Mutating a minibinder against a ClbS/DfsB family four-helix bundle protein

The binder covered a surface of helices and loops on a ClbS/DfsB family four-helix bundle protein from the FCB group, where aromatic and aliphatic side chains lay among histidines and arginines. All structures and binding outcomes here were computed, not measured.

Target sequence: MGKRLRRQELLVEIHRERAALDAAFAGLTPRQMTTAGVTHGGWSVKDVLAHLVAWQQMNLDWYAAGLRGEKPAMPAPGYTLRELPRLNEAIYRKHHRRSLQSVLRDYKAHHDRVVALITSLPDSDLITLGRFSWTGPSWTLSDYLRASTAAHYLWARTRIRRWRRSLAKATSPRTG

Starting binder, which was the first running best: KFLSFAEINSGLFSDVIDYIYREVFDIGSMSKEEMEELLKEFSDEFPADELFFLKIFYHDLLEEYQARKKQ

Structure prediction before any mutation:
């Protein structure tokens, strides 16, 4: 039951942080959702959400490769650990021109896919050290799934909230 | 004039990796608490995936260092 408790603790955290992220951009117009400046790199809320989706998809791909007994290219084909910022820029460029509707559809769908995976997979896949060589010696699949969900949702909502505060400050009335 | 986000972020990210390597492997001085403070310091610059992979790098390097110190 300790292994089940770890699964449930992860799911609780994911749902909490997802709700907080949804609340962070609630009420924004489509124009506001696509306005640059949420991150230091000039991403919009849409770009942030597409970034989350891409990392969740990569995590799903790593897991699937591991189930087939394959070693996935980590973090991605053609990229090393030192090149994560280059990978993230490539992800941005790939998805930046997508419609808001398309990104929001994937944002909803990928969360549901990851939650379904966490709910259904064996405890040995989720929380056992060494189950997959691609996670390395100190980390489990649950650590990677937490990183692509709850931790990313926290990062995203923090950036969006800060941006909304700065937006309100920049539009404050002034005489002068 | 400004560098692109990817250019600025790539340079900083690489510098942090080199710093971690030196502090753990060459000097043996970075504690887990110091690593957590470092990650907090860069939480505005790096998205969660980059912070997570820095933590992975630190842990793997620390385990290698500790393994070398055993007889």
């Amino acid at each position: 039951m300790g292994k089940r408790l770890r699964r449930q603790e992860l799911l609780v955290e994911i749902h909490r942080e997802r709700a907080a992220l949804d609340a962070a951009f609630a009420g924004l117009t489509p124009r506001q959702m696509t306005t640059a400046g949420v991150t230091h790199g000039g991403w919009s809320v849409k770009d942030v959400l597409a970034h989350l989706v891409a990392w969740q998809q990569m995590n799903l791909d790593w897991y699937a490769a591991g189930l087939r007994g394959e070693k996935p290219a980590m973090p991605a084909p053609g990229y090393t650990l030192r090149e994560l910022p280059r990978l993230n820029e490539a992800i941005y460029r790939k998805h930046h021109r997508r419609s808001l509707q398309s990104v929001l559809r994937d944002y909803k769908a990928h969360h549901d896919r990851v939650v379904a995976l966490i709910t259904s997979l064996p405890d040995s896949d989720l929380i056992t050290l060494g189950r997959f060589s691609w996670t390395g010696p100190s980390w489990t699949l649950s650590d990677y799934l937490r990183a692509s969900t709850a931790a990313h949702y926290l990062w995203a909502r923090t950036r969006i909230r800060r941006w909304r505060r700065s937006l309100a400050k920049a539009t404050s009335p002034r005489t002068g | 004039k400004f560098l692109s986000f990817a250019e600025i972020n790539s340079g900083l990210f690489s510098d942090v990796i080199d710093y971690i390597y030196r502090e753990v492997f060459d000097i043996g001085s970075m504690s887990k608490e110091e690593m957590e403070e470092l990650l907090k310091e860069f939480s505005d610059e790096f998205p969660a995936d980059e912070l997570f992979f820095l933590k992975i790098f630190y842990h793997d390097l620390l385990e290698e260092y500790q393994a070398r110190k055993k007889q």

Step 1 combined A6L, F52V and K55L, and the variant was expected to bind far less tightly than the running best. In the binder's third helix, F52 had rested against target W139, D143, Y144 and A147, and K55 against W139, while A6 in the first helix touched target E89. The variant could not be placed reliably. Valine may have been too small to replace the ring, but the other mutations could share the blame.

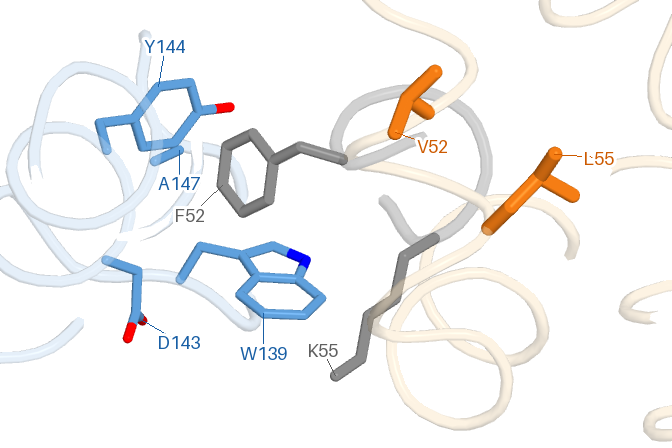
F52V and K55L overlaid on the earlier pose near target W139, D143, Y144 and A147, with old side chains gray, new ones orange and target residues blue. Each close-up shows one of several predicted models, with close polar atoms joined by dashes; the description keeps to bonds found in a majority of the models.

After D49E, F53Y and K55F in step 2, predicted binding was much worse than that of the running best. D49 had hydrogen-bonded to target H51, N88 and H152, and F53 had nestled among target W55, W62, M74, L81, L84 and Y144. No dependable pose emerged. A longer acid could have overshot its partners, and a hydroxyl could have been unwelcome in such greasy surroundings.

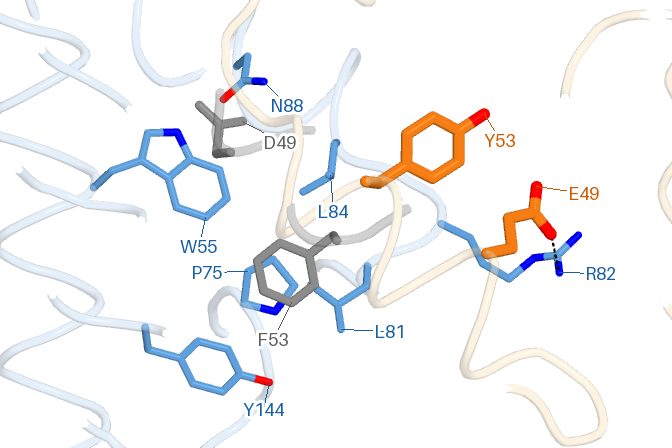
F53Y and D49E with target W55, L81, L84, N88 and Y144.

With F13V, P47F and H59K in step 3, modelled recognition of the target was far poorer. F13 had covered target L81, R82, L84 and P85, the loop residue P47 had touched target W155, and H59 had lain against target W139. The new arrangement was too uncertain to separate their effects.

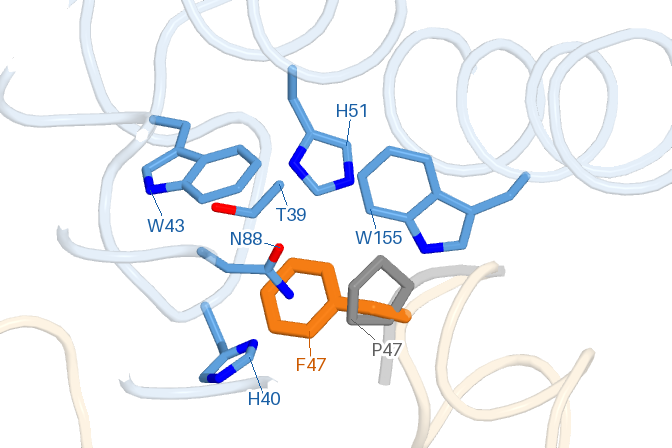
P47F with target W43, H51, N88 and W155.

Step 4 evaluated D18N, D44Y and F57L, and the prediction was strongly unfavorable. Binder D18 had formed a salt bridge with target R82, D44 had paired with target R159 and R162, and F57 had touched target L81. There was no trustworthy pose, but removing acids that faced arginines was a plausible cost.

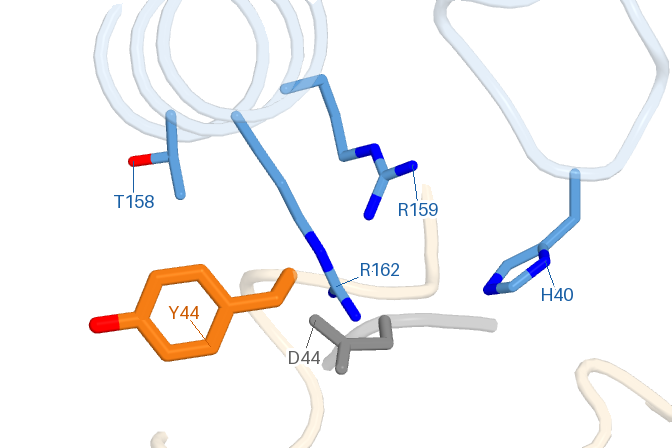
D44Y with target R159 and R162.

I17E and E50P, in step 5, made predicted binding much weaker. I17 had leaned on target R82, while E50 had met target L84 and P85 and hydrogen-bonded to N88. The docking became uncertain. Proline could not make that bond and may have disturbed the third helix, though the lost isoleucine could also have mattered.

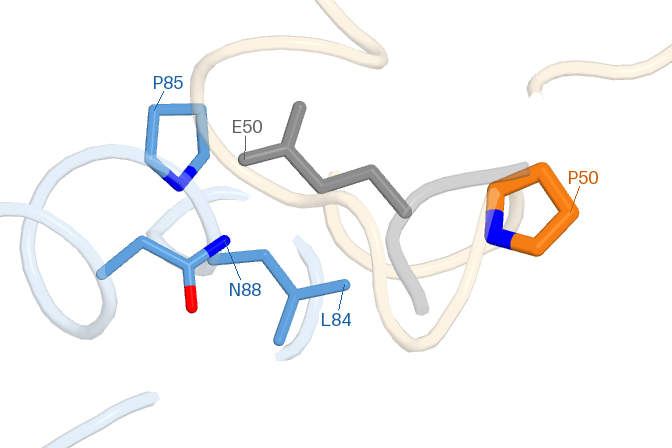
E50P overlaid on the earlier pose by target L84, P85 and N88.

The P47F and H59G variant of step 6 was expected to bind far more tightly than the running best. Where proline had reached only target W155, F47 also met T39, W43, H51 and N88. G59 only grazed target S138 and W139. Binder S14 and S43 gained backbone hydrogen bonds with target R82 and R159, while losses included the D44 salt bridge to R159 and the F52 contact with W139. A ring filling space among the target's aromatics seemed the likeliest benefit, although it was not tested alone. Both mutations were carried forward.

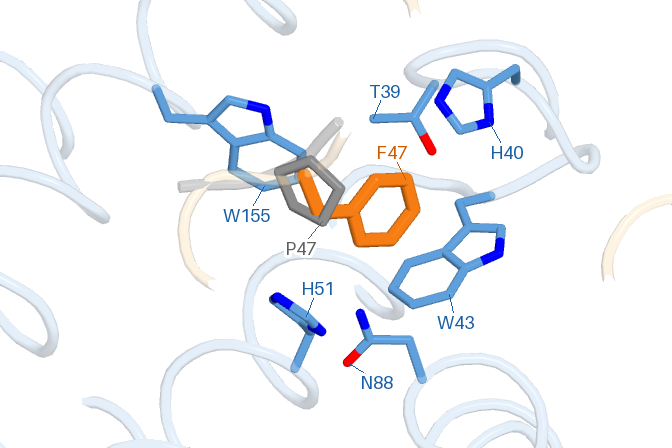
P47F with target T39, W43, H51, N88 and W155.

After S14N, E50Q and G59K in step 7, computed binding was better than that of the running best. N14 kept serine's hydrogen bonding to target R82 and added packing against it. Q50 held on to target L84 but gave up P85 and the bond to N88. K59 restored a side chain against target S138 and W139, where lysine's long stem probably suited the indole ring. No single mutation could be credited, and all were kept. With F47 and K59 now accommodated together, F13V became the main suspect in step 3.

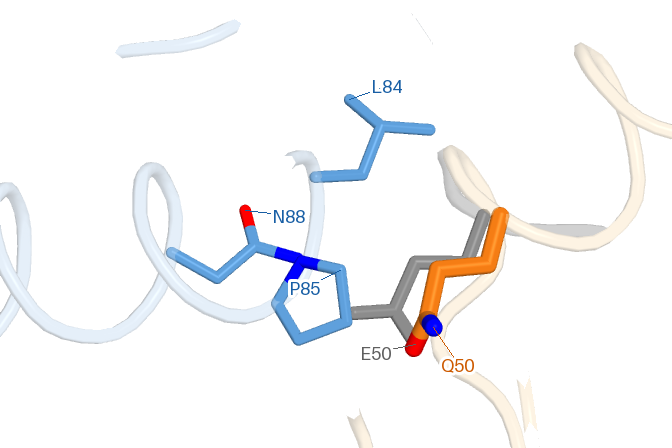
E50Q with target L84, P85 and N88.

With F5Q, N14D and I56W in step 8, predicted recognition was far poorer than in the new running best. F5 had lain on target H40 and G41, N14 had engaged target R82, and I56 had fitted against target W139 and Y144. No pose was convincing. Tryptophan may have crowded those rings, and an acid near R82 did not rescue the combination.

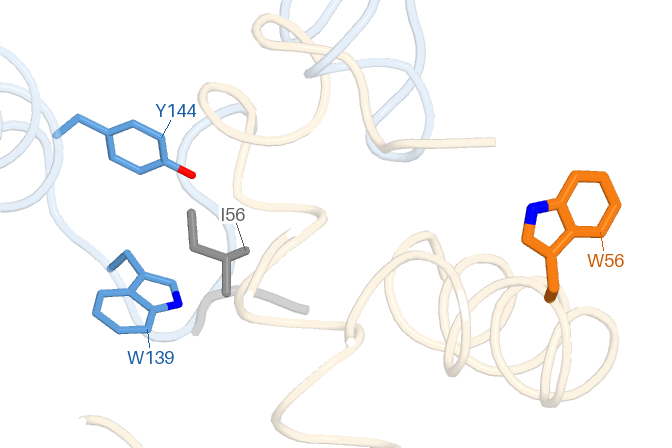
I56W overlaid on the earlier pose by target W139 and Y144.

Step 9 tested F5P, V16L and I27E, and the computed verdict was strongly unfavorable. P5 kept target H40 but lost G41, and binder A6 lost target E89. Positions 16 and 27 had no steady target contact before or after. These small changes hardly explained so large a drop.

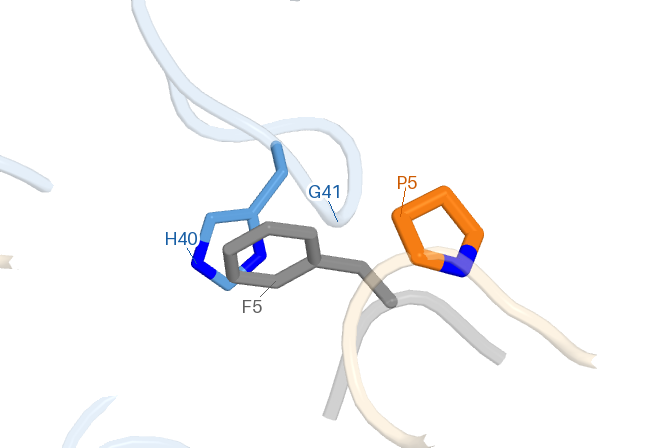
F5P with target H40 and G41.

A6L, E36L and S43K, in step 10, made modelled binding much weaker, leaving no reliable pose. A6 had touched target E89 and S43 had made a backbone hydrogen bond with target R159, whereas E36, in the second helix, had no steady target partner. Leucine at 6 had now appeared in two large losses, possibly for lack of room, but never alone.

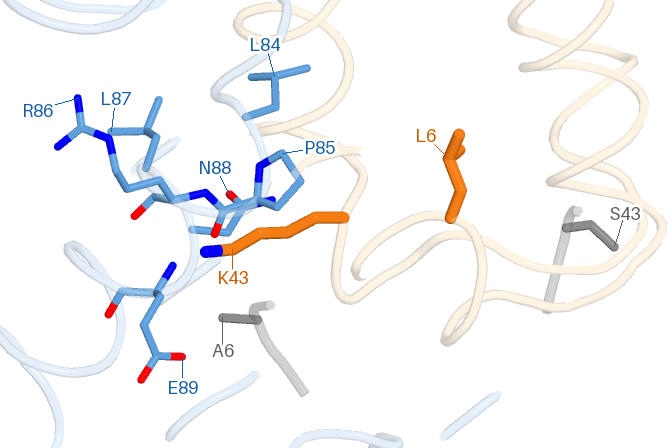
A6L and S43K overlaid on the earlier pose, with target P85, N88 and E89.

The S10I and E36L variant of step 11 was expected to bind far less tightly. S10 had sat against target P85, and the variant's placement was unresolved. A branched side chain may have fitted less well there, or losing the glutamate may have affected the binder itself.

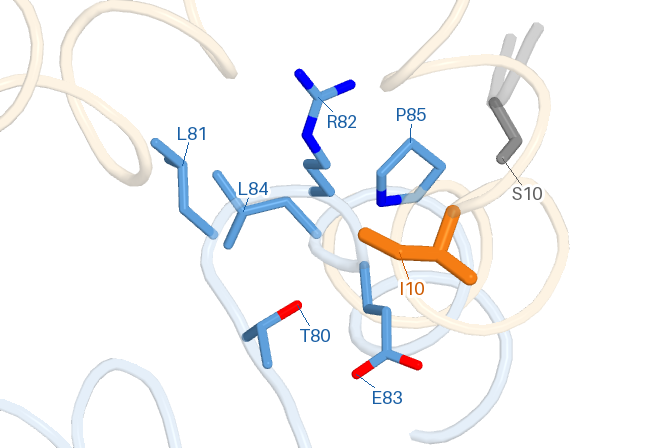
S10I overlaid on the earlier pose near target R82, L84 and P85.

After F13V, F46L and I56V in step 12, predicted binding was much worse. F13 and I56 had packed on the target's L81 to P85 stretch and its W139 and Y144 rings, respectively, and F46 had made a backbone hydrogen bond with target W155. Every side chain shrank, which probably thinned the packing, but no firm pose confirmed this.

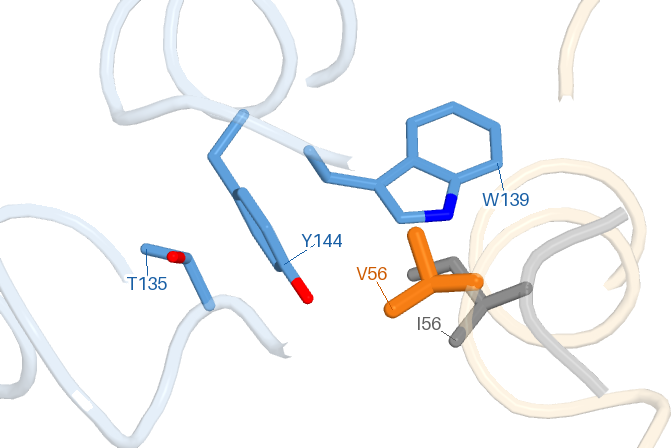
I56V with target W139 and Y144.

With A6V and I56Y in step 13, computed recognition was far poorer, and the binder could not be positioned with confidence. Both mutations added bulk, one by target E89 and the other by target W139 and Y144. Larger and smaller replacements for I56 had now accompanied losses, hinting at a close fit, though always alongside other mutations.

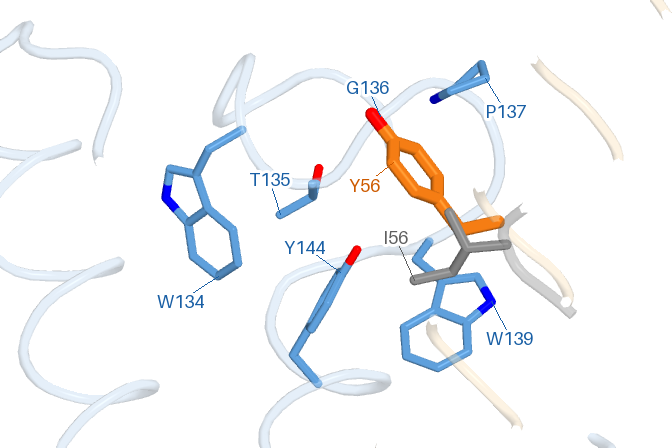
I56Y with target P137, W139 and Y144.

Step 14 evaluated I17D, F46L and F53D, and the prediction was strongly unfavorable. I17 had touched target R82, F46 had bonded to target W155, and F53 had occupied the pocket of target W55, W62, M74, L81 and L84. The pose was uncertain, but burying a charge in that pocket seemed the most obvious penalty.

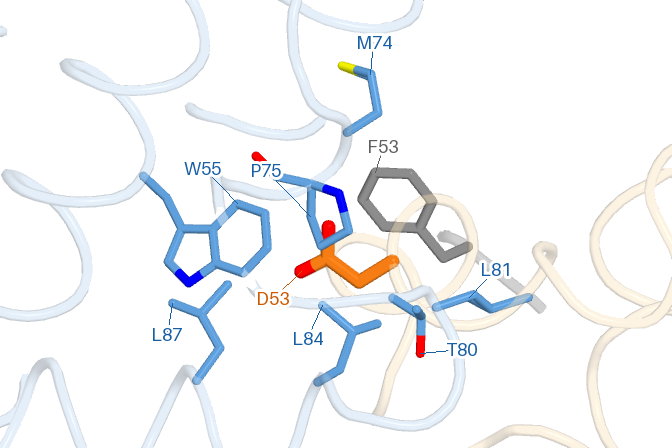
F53D overlaid on the earlier pose among target W55, M74, L81 and L84.

F5P, S10I and F13V, in step 15, made predicted binding much weaker. All lay in the first helix, where the old residues had covered target H40, G41, L81, R82, L84 and P85. No credible pose remained to show which contacts survived.

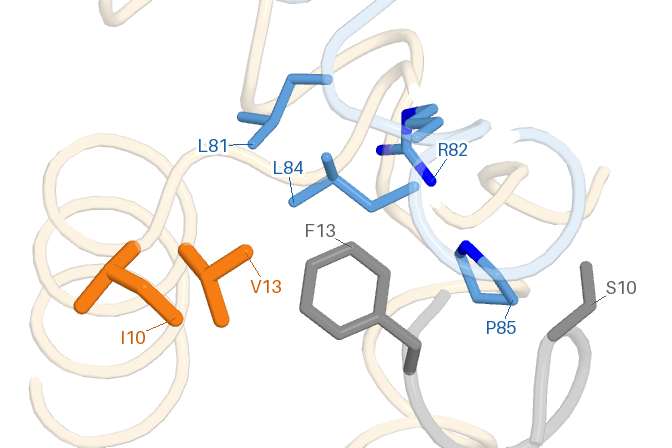
F13V and S10I overlaid on the earlier pose by target L81, R82, L84 and P85.

The F5P and S10I variant of step 16 was expected to bind less tightly than the running best. P5 still met target H40 and G41, and I10 still met P85. Binder N9 and F47 picked up target H40, but N14 lost its bond to the backbone of target R82. Step 15 differed only by F13V and had suffered a larger loss, which suggested that the F13 ring helped anchor the first helix.

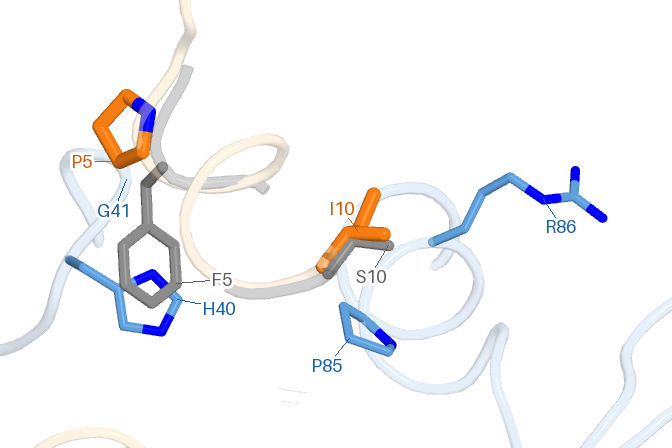
F5P and S10I with target H40, G41 and P85.

After F46L and A48Y in step 17, modelled binding was much worse. L46 kept the backbone bond to target W155, and Y48 added target A147 and A151 to alanine's contacts with H152 and W155. Binder K32 also reached target S138 and W139, but N14 lost its hold on target R82 entirely. The tyrosine may have shifted the binder, gaining contact on one side at the expense of the other.

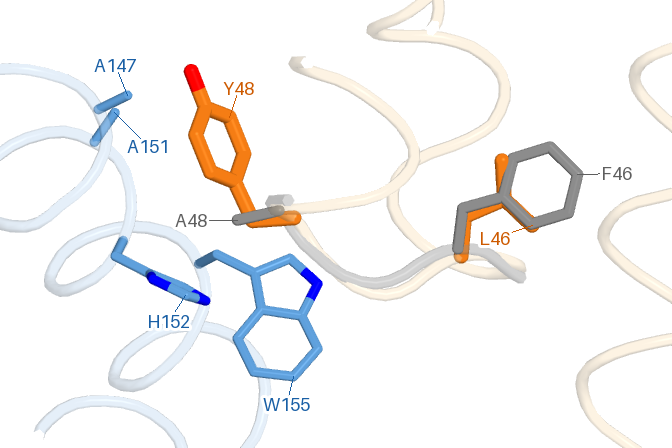
A48Y and F46L with target A147, A151, H152 and W155.

With M35F and S43K in step 18, predicted recognition was far poorer. Position 35 had no steady target contact with either residue, and K43 kept serine's backbone bond to target R159. The contacts left the drop unexplained.

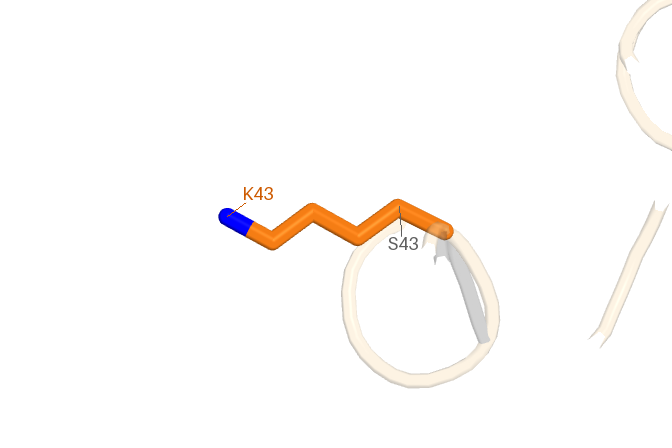
S43K, with no target residue close enough to be drawn.

The best design overall came from step 7 and carried S14N, P47F, E50Q and H59K. It had a confidently modelled interface and was predicted to bind far better than the start.

Final binder: KFLSFAEINSGLFNDVIDYIYREVFDIGSMSKEEMEELLKEFSDEFFADQLFFLKIFYKDLLEEYQARKKQ

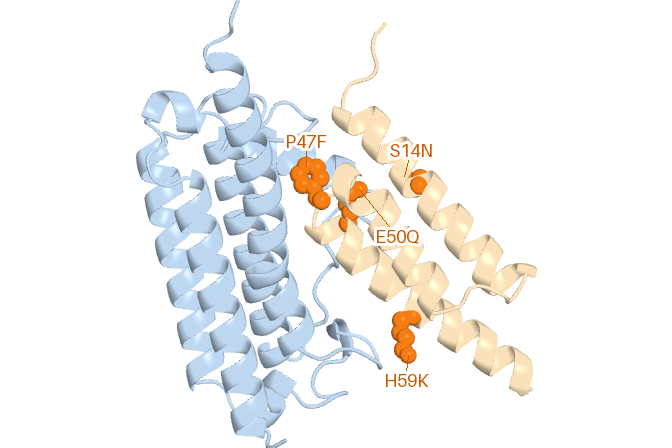
The final complex, with the target pale blue, the binder pale orange and side chains that differ from the start as orange spheres.

For this target, the predictions favored a binder with phenylalanine at 13 over target L81 to P85, at 47 against W43, H51 and W155, at 52 by Y144 and A147, and at 53 in the hydrophobic pocket around W55. Isoleucine at 56 and lysine at 59 covered target W139. The favored polar set was binder D49 with target H51, N88 and H152, N14 and D18 with R82, and D44 with R162, along with Q50 against L84. Since mutations came in groups, most of these preferences were inferred, with F13 the best supported. The predictions argued against shrinking the aromatic anchors, putting charge at 53, removing the acids facing arginines, adding bulk at 6, 48 or 56, and assuming that positions without target contacts were free to change.